A Minibinder and a MobA/VirD2-like Protein: Single Replacements at an Interface

The target is a MobA/VirD2-like nuclease domain-containing protein from Ruminococcus, and the sequence shown may be one domain of it.

Target sequence: MGIFKVIRNTSDELHYLYNVLNYTMGIHTDYDKRYSPNVDIYNAYEQFLSVKKYFGKTSGNPAFHFIVVYDARSTWGDNYERAESMSRSIAAYFSDKYQIVYAIHRKPCSKRYGGCSSVYHAHFVMNSVSYIDGTMFAGNRSELYAFLDYIKRVTGDKSWVTQYGSEKGKGYQGVSDAVAV

Starting binder, a minibinder of 63 residues: MKVLEIMKKSLGLSEEEFEEIKKEVEKYMEELKAKGLSKLKIKAKAVQKMVELYEERQERKRR

Predicted structure:
């Protein structure tokens, strides 16, 4: 069973945008395990901010943080290259309109996952402002269900646990991989 | 064109770097138009191409 988690940042855009990118991209993986079709991963914060400033939309939720945990027994969960390839396909849902970066994280399997050597999951951080036209992604239930339906289609996995939250009241410093959600 | 200017600033390109990359990206966009891709898809692929060309230049600097 896969896990789909959505985290929306609700505090000061400059603090949260910097923190979410550094947390998801910096403290849990090497730069070599960070990817984007439309962002230079070495300077993602400035690139997201530049788009927001261009359209005058520097307030509100600065970014969406998605976490996709692949089932350790799935085609995608037990192999890094397959997890990365699927994560790239998932990011493509948004990349036509939104800047998006992702990183592949690994956690040793627990007995809960049948003792496999690792569980792969992906963290995605997406700009809330479109680089095409400045349209803001609202993150309403309809939009998030459509994205999850896309994830089900491209993975072929039908069973997902979903979780929705915000970073309000929680520090990014203590966030572990998505299995602990 | 507007999306290329946005991405110029986003990537922090100099005027010289941008003009070189823009020439290649515009040629690519014309090829996509000839294939009948939508305006949105052409813009998205142009941005992806721009990032590709930027990354290739960074790789050459390291050699």
């Amino acid at each position: 069973m896969g896990i789909f988690k959505v985290i929306r940042n609700t505090s000061d855009e400059l603090h949260y945008l910097y923190n979410v990118l550094n947390y998801t991209m910096g403290i849990h993986t090497d730069y070599d395990k960070r990817y984007s079709p439309n962002v230079d991963i070495y300077n993602a914060y400035e690139q997201f901010l530049s788009v927001k400033k261009y359209f005058g939309k520097t307030s509100g939720n600065p970014a969406f943080h998605f976490i996709v945990v692949y089932d350790a027994r799935s085609t995608w969960g037990d192999n890094y290259e397959r997890a990365e390839s699927m994560s790239r396909s998932i990011a493509a849902y948004f990349s036509d309109k939104y800047q998006i970066v992702y990183a592949i994280h690994r956690k040793p399997c627990s007995k809960r996952y049948g003792g496999c050597s690792s569980v792969y999951h992906a963290h995605f951080v997406m700009n809330s402002v479109s680089y095409i036209d400045g349209t803001m992604f609202a993150g309403n239930r309809s939009e998030l269900y459509a994205f999850l339906d896309y994830i089900k289609r491209v993975t072929g996995d039908k069973s997902w646990v979903t979780q929705y939250g915000s970073e309000k009241g929680k520090g990014y410093q203590g966030v572990s991989d998505a299995v602990a959600v | 064109m507007k999306v290329l200017e946005i991405m110029k600033k986003s990537l922090g390109l100099s005027e010289e770097e941008f003009e070189e990359i823009k020439k290649e990206v515009e040629k690519y966009m014309e090829e996509l138009k000839a294939k009948g891709l939508s305006k949105l898809k052409i813009k998205a692929k142009a941005v992806q191409k721009m990032v590709e060309l930027y990354e290739e230049r960074q790789e050459r600097k390291r050699r």

The structures and the binding outcomes described here are all computed; none has been measured.

The first variant is K43Q. K43 lies on the binder's third helix, where its side chain makes only a light contact with the target's I132. The replacement trades a positively charged side chain for a neutral, polar one. The variant scores level with the incumbent in predicted binding, so the starting design stays. Q43 keeps the same slight contact with I132, and the charge at this position probably matters little to the prediction.

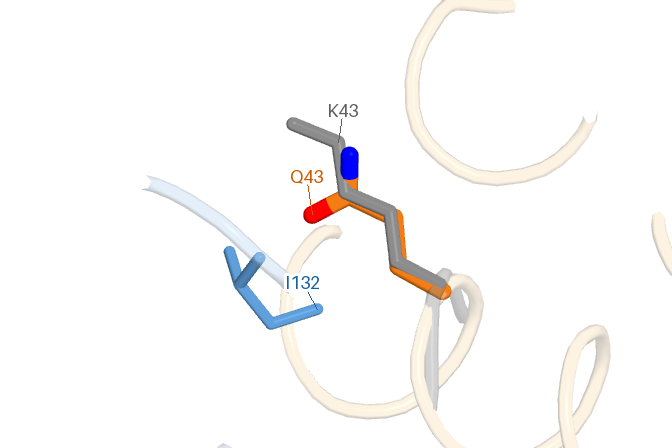
K43Q on the binder, with the old side chain in gray, the new one in orange and the target's I132 in blue. Here and below, any dashes link polar atoms that lie close in one sampled model; only those that persist from model to model count as bonds in the text.

The next variant is V47A, also on the third helix. V47 rests against the target's Y131, a loop residue, and the replacement shortens its side chain while keeping it apolar. V47A is a better predicted binder than the incumbent and takes its place, so A47 is carried forward. The smaller side chain still meets Y131, and the backbone of the binder's S10 gains a hydrogen bond to the target's S50. A likely reason is that alanine's smaller size lets the two surfaces settle together more easily.

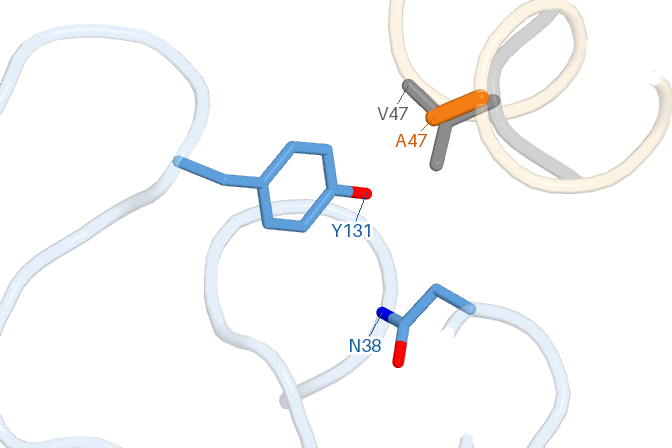
V47A on the binder, shown with the target's N38 and Y131.

K9E turns to the binder's first helix. K9 lies against the target's Y54, and the replacement reverses its charge from positive to negative. Predicted binding is essentially unchanged, and the incumbent keeps its place. E9 makes only passing contact with the target's S50 and Y54. The looser contact seems to cost little, which suggests that this position contributes modestly.

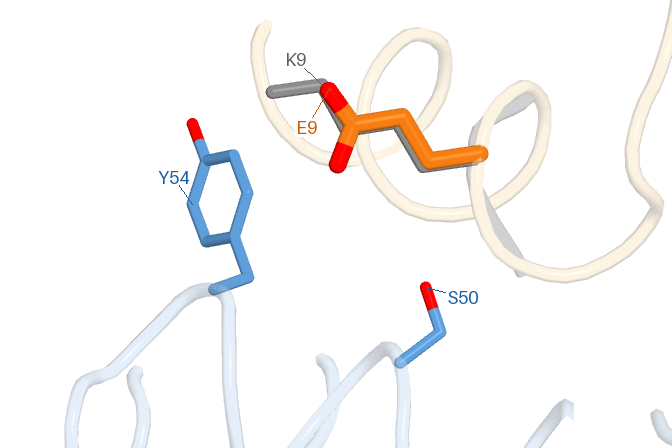
K9E on the binder, shown with the target's S50 and Y54.

In L40R, the residue replaced is on the third helix, where L40 covers the target's K97 and I132. Arginine is longer and positively charged. The variant is expected to be a weaker binder than the incumbent, which stays. R40 forms a salt bridge with the target's D96 but gives up the contacts with K97 and I132, while the neighboring K41 no longer packs against D96. The new charge pair probably does not repay the lost apolar contact.

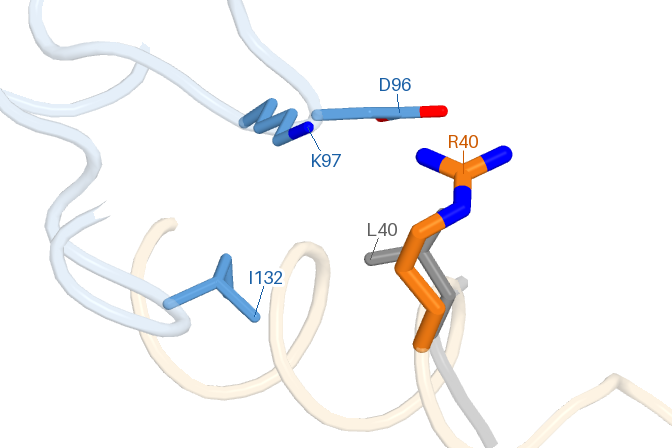
L40R on the binder, shown with the target's D96, K97 and I132.

S10N changes a small polar residue on the first helix into a larger one. S10 sits against the target's Q47 and hydrogen-bonds to Q99, while its backbone hydrogen-bonds to S50. The variant scores far below the incumbent in predicted binding and is set aside. N10 still touches Q47, but its hydrogen bonds are rearranged: its backbone now pairs with Q47 and its side chain with S50, and the bond to Q99 is gone. The binder's V51 also loses its contact with the target's V39. Asparagine's extra bulk is a plausible cause of the rearrangement.

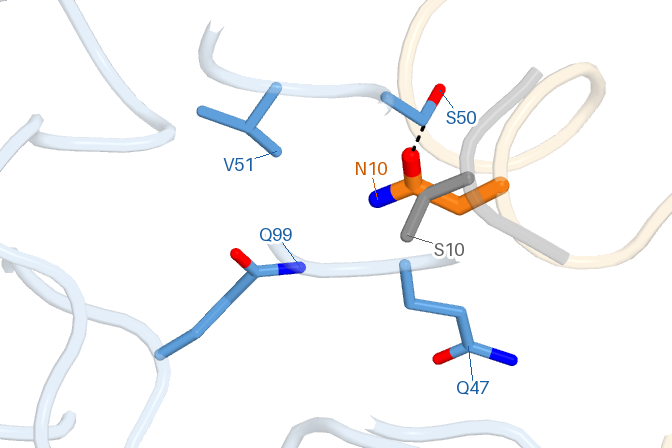
S10N on the binder, shown with the target's Q47, S50, V51 and Q99.

V3A trims another residue of the first helix. V3 lies against the target's Y131, and alanine offers a shorter apolar side chain in its place. V3A is a much poorer predicted binder, and the incumbent remains. A3 has no lasting contact with the target. Contacts elsewhere go too: S10 with Q47, L40 with K97, and K43 with I132. The likely reason is that alanine is too small to fill the space that valine occupies beside Y131.

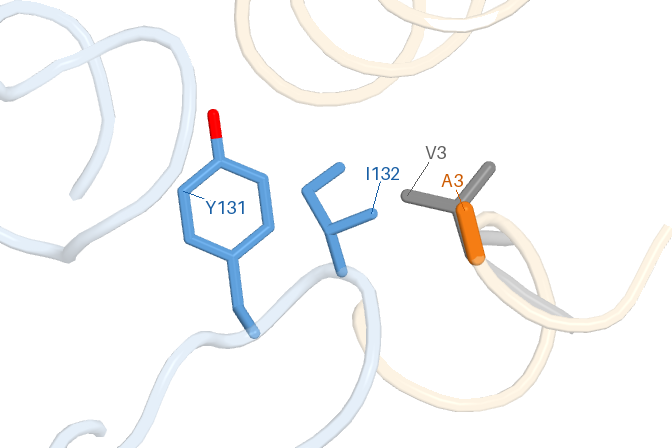
V3A on the binder, shown with the target's Y131 and I132.

L40F returns to the position facing K97 and I132, this time replacing leucine with a bulky aromatic residue. The variant ranks lower than the incumbent in predicted binding, so L40 stays. F40 keeps both contacts and adds one with the target's D96, while S10 loses its contact with Q47. More contact here does not bring a better prediction, perhaps because the larger ring fits less comfortably than leucine.

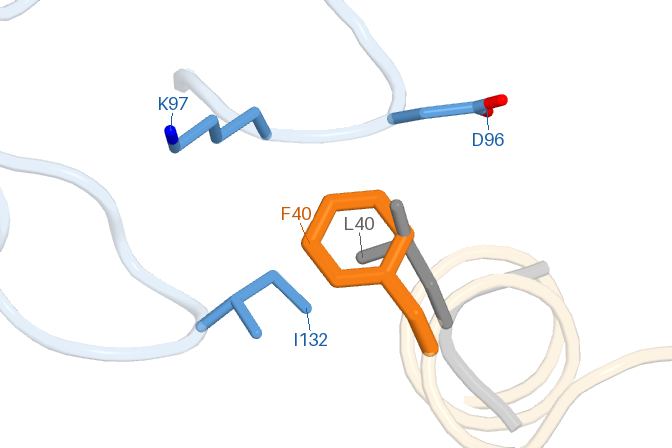
L40F on the binder, shown with the target's D96, K97 and I132.

V51L lengthens an apolar side chain on the third helix. The binder's V51 touches the target's N38 and V39. The longer residue is expected to make a weaker binder, and the incumbent holds. L51 keeps both contacts and reaches D40 as well, and the binder's Y54 gains a hydrogen bond to D40. Against this, S10 loses its backbone hydrogen bond to S50 and its bond to Q99. The extra length may shift the binder enough to disturb the first helix.

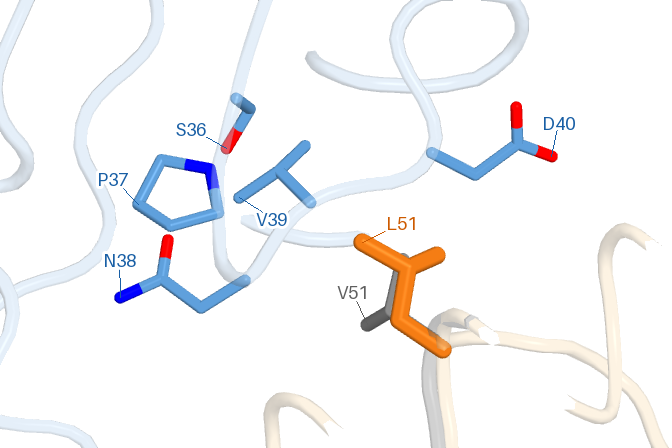
V51L on the binder, shown with the target's S36, P37, N38, V39 and D40.

A47F places a large aromatic side chain where A47 now meets the target's Y131. The variant falls far below the incumbent in predicted binding, and A47 is kept. F47 reaches N38, Q99 and Y131. A44 gains contact with Y131, and Q48 gains contact with N38 and a side-chain hydrogen bond to the backbone of S95. Yet V3 loses Y131, L40 loses K97, and the backbone of S10 loses its bond to S50. The ring is probably too big for this spot, gaining local contacts at the expense of others.

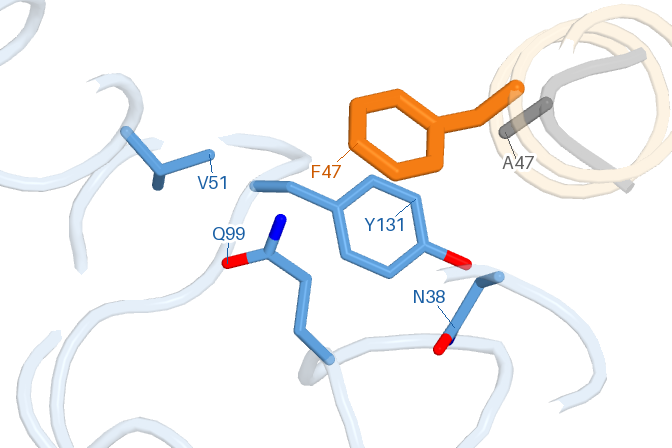
A47F on the binder, shown with the target's N38, V51, Q99 and Y131.

Y54F removes a single hydroxyl group from the third helix. The binder's Y54 lies against the target's D40, and phenylalanine keeps the aromatic ring. The variant ranks far lower in predicted binding, and the incumbent is retained. The model does not settle on a reliable placement for this variant, so its new contacts cannot be read. Since the hydroxyl is the only difference, its polarity near the acidic D40 may be what matters.

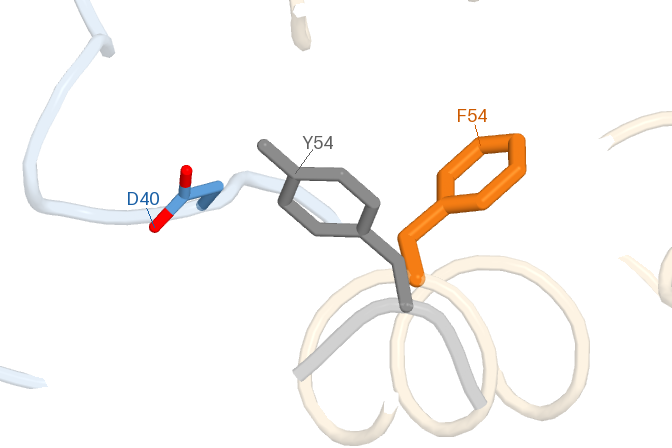
Y54F on the binder, laid onto the pose of the earlier design, with the target's D40.

K2I replaces a charged residue near the start of the first helix with a branched apolar one. K2 only grazes the target's Y54. The variant is predicted to bind much more weakly, and the incumbent stays. I2 grazes Y54 just as K2 did, and S10 loses its contact with Q47. These contacts do not account for so large a drop, though the loss of lysine's positive charge may contribute.

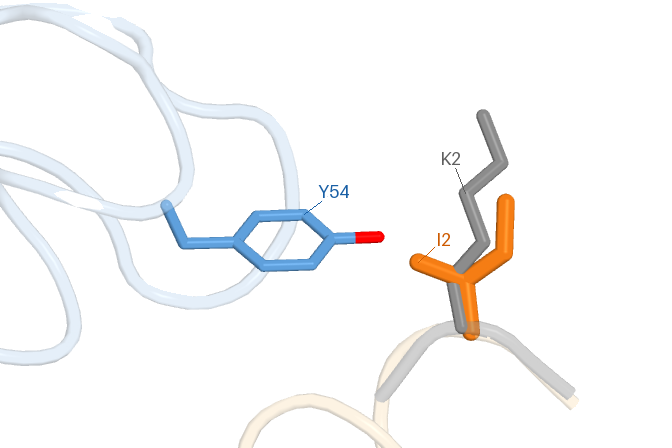
K2I on the binder, shown with the target's Y54.

K2V tries a smaller branched apolar residue in the same place, where K2 has its slight contact with the target's Y54. It too scores far below the incumbent in predicted binding, and K2 remains. V2 actually rests more firmly against Y54 than lysine does, while S10 again loses Q47. Better contact with Y54 is evidently not enough, and the missing charge is again a possible reason.

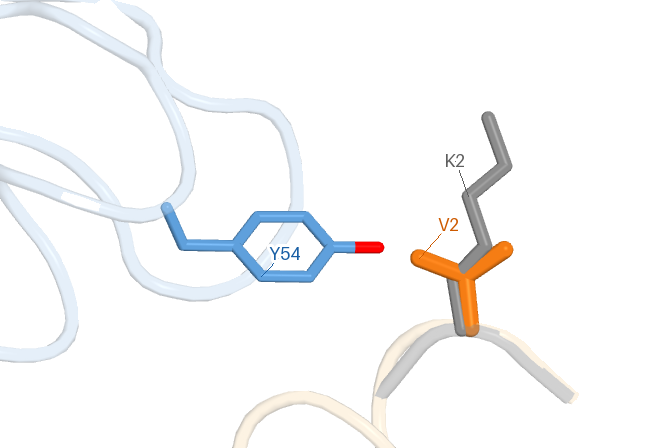
K2V on the binder, shown with the target's Y54.

Q48L exchanges a polar side chain on the third helix for an apolar one of similar size. Q48 sits against the target's P37. The variant is a far poorer predicted binder, and the incumbent is unchanged. No dependable pose emerges, so there are no new contacts to interpret. The prediction seems to depend on a polar side chain here, though the contact with P37 alone does not show why.

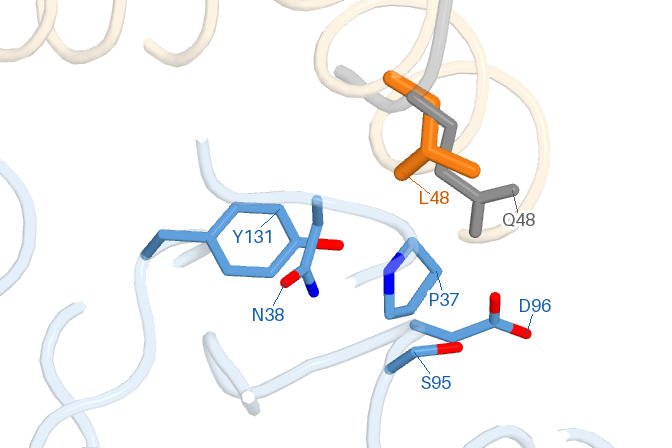
Q48L on the binder, shown with the target's P37, N38, S95, D96 and Y131.

E55Q neutralizes a negative charge on the third helix. E55 lies near the target's D40, which is also negative, and glutamine keeps nearly the same size and shape. E55Q ranks higher than the incumbent in predicted binding and replaces it, so Q55 is carried forward alongside A47. Q55 makes light contact with V39 and D40, while S10 loses its contact with Q47. Relief of the repulsion between two negative charges is the likely reason.

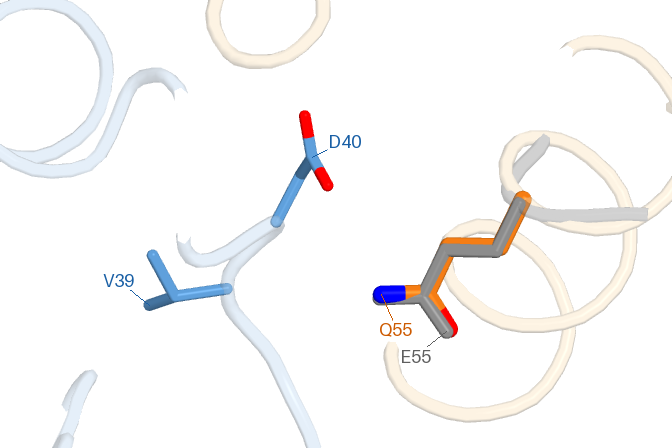
E55Q on the binder, shown with the target's V39 and D40.

V3H returns to the first helix, where V3 lies against the target's Y131, and substitutes a larger, polar ring. The variant is expected to be a much weaker binder, and the incumbent stays. H3 holds no lasting contact with the target. I6 also loses Y131, K9 loses Y54, and the side chain of S10 loses its hydrogen bond to the backbone of Q47. Histidine's polarity probably suits this apolar contact poorly.

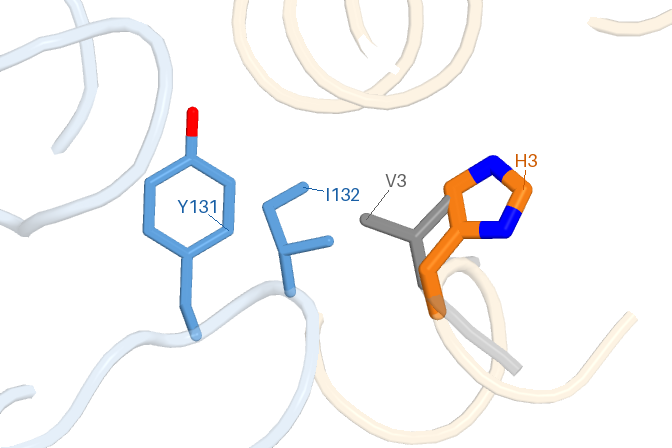
V3H on the binder, shown with the target's Y131 and I132.

The best design overall is therefore the starting binder with V47A and E55Q, and it is predicted to bind far better than the start.

Final binder: MKVLEIMKKSLGLSEEEFEEIKKEVEKYMEELKAKGLSKLKIKAKAAQKMVELYQERQERKRR

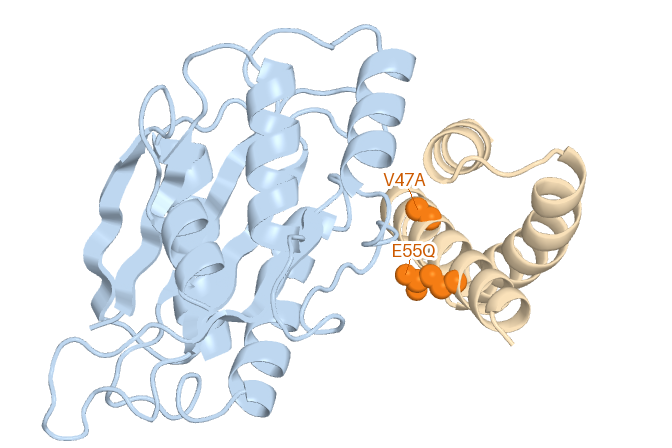
The whole final complex, with the target in pale blue, the binder in pale orange and the side chains changed from the start, A47 and Q55, as orange spheres.

Taken together, the predictions favor a binder that meets this target with two helices and closely fitted side chains. On the first helix they favor valine at position 3, against Y131, since both alanine and histidine lose that contact. They favor serine at 10, where it can hydrogen-bond around Q47, S50 and Q99, and lysine at 2, although the contacts leave the reason for that open.

On the third helix, they favor a mid-sized apolar residue at 40, against K97 and I132, and valine rather than leucine at 51, beside N38 and V39. Position 47, facing Y131, wants a small side chain: alanine outranks valine, and phenylalanine does badly. Glutamine is preferred to leucine at 48, and tyrosine to phenylalanine at 54. Near the acidic D40, neutral glutamine at 55 is favored over glutamate. Positions 9 and 43 tolerate the one replacement tried at each. I6, K41 and A44 also touch the target, but with no replacements tried there, their importance is untested.

What the predictions advise against is extra bulk at 10, 40, 47 and 51, even where it adds contacts, and negative charge beside D40. A new contact or salt bridge is worth little if it costs the fit elsewhere.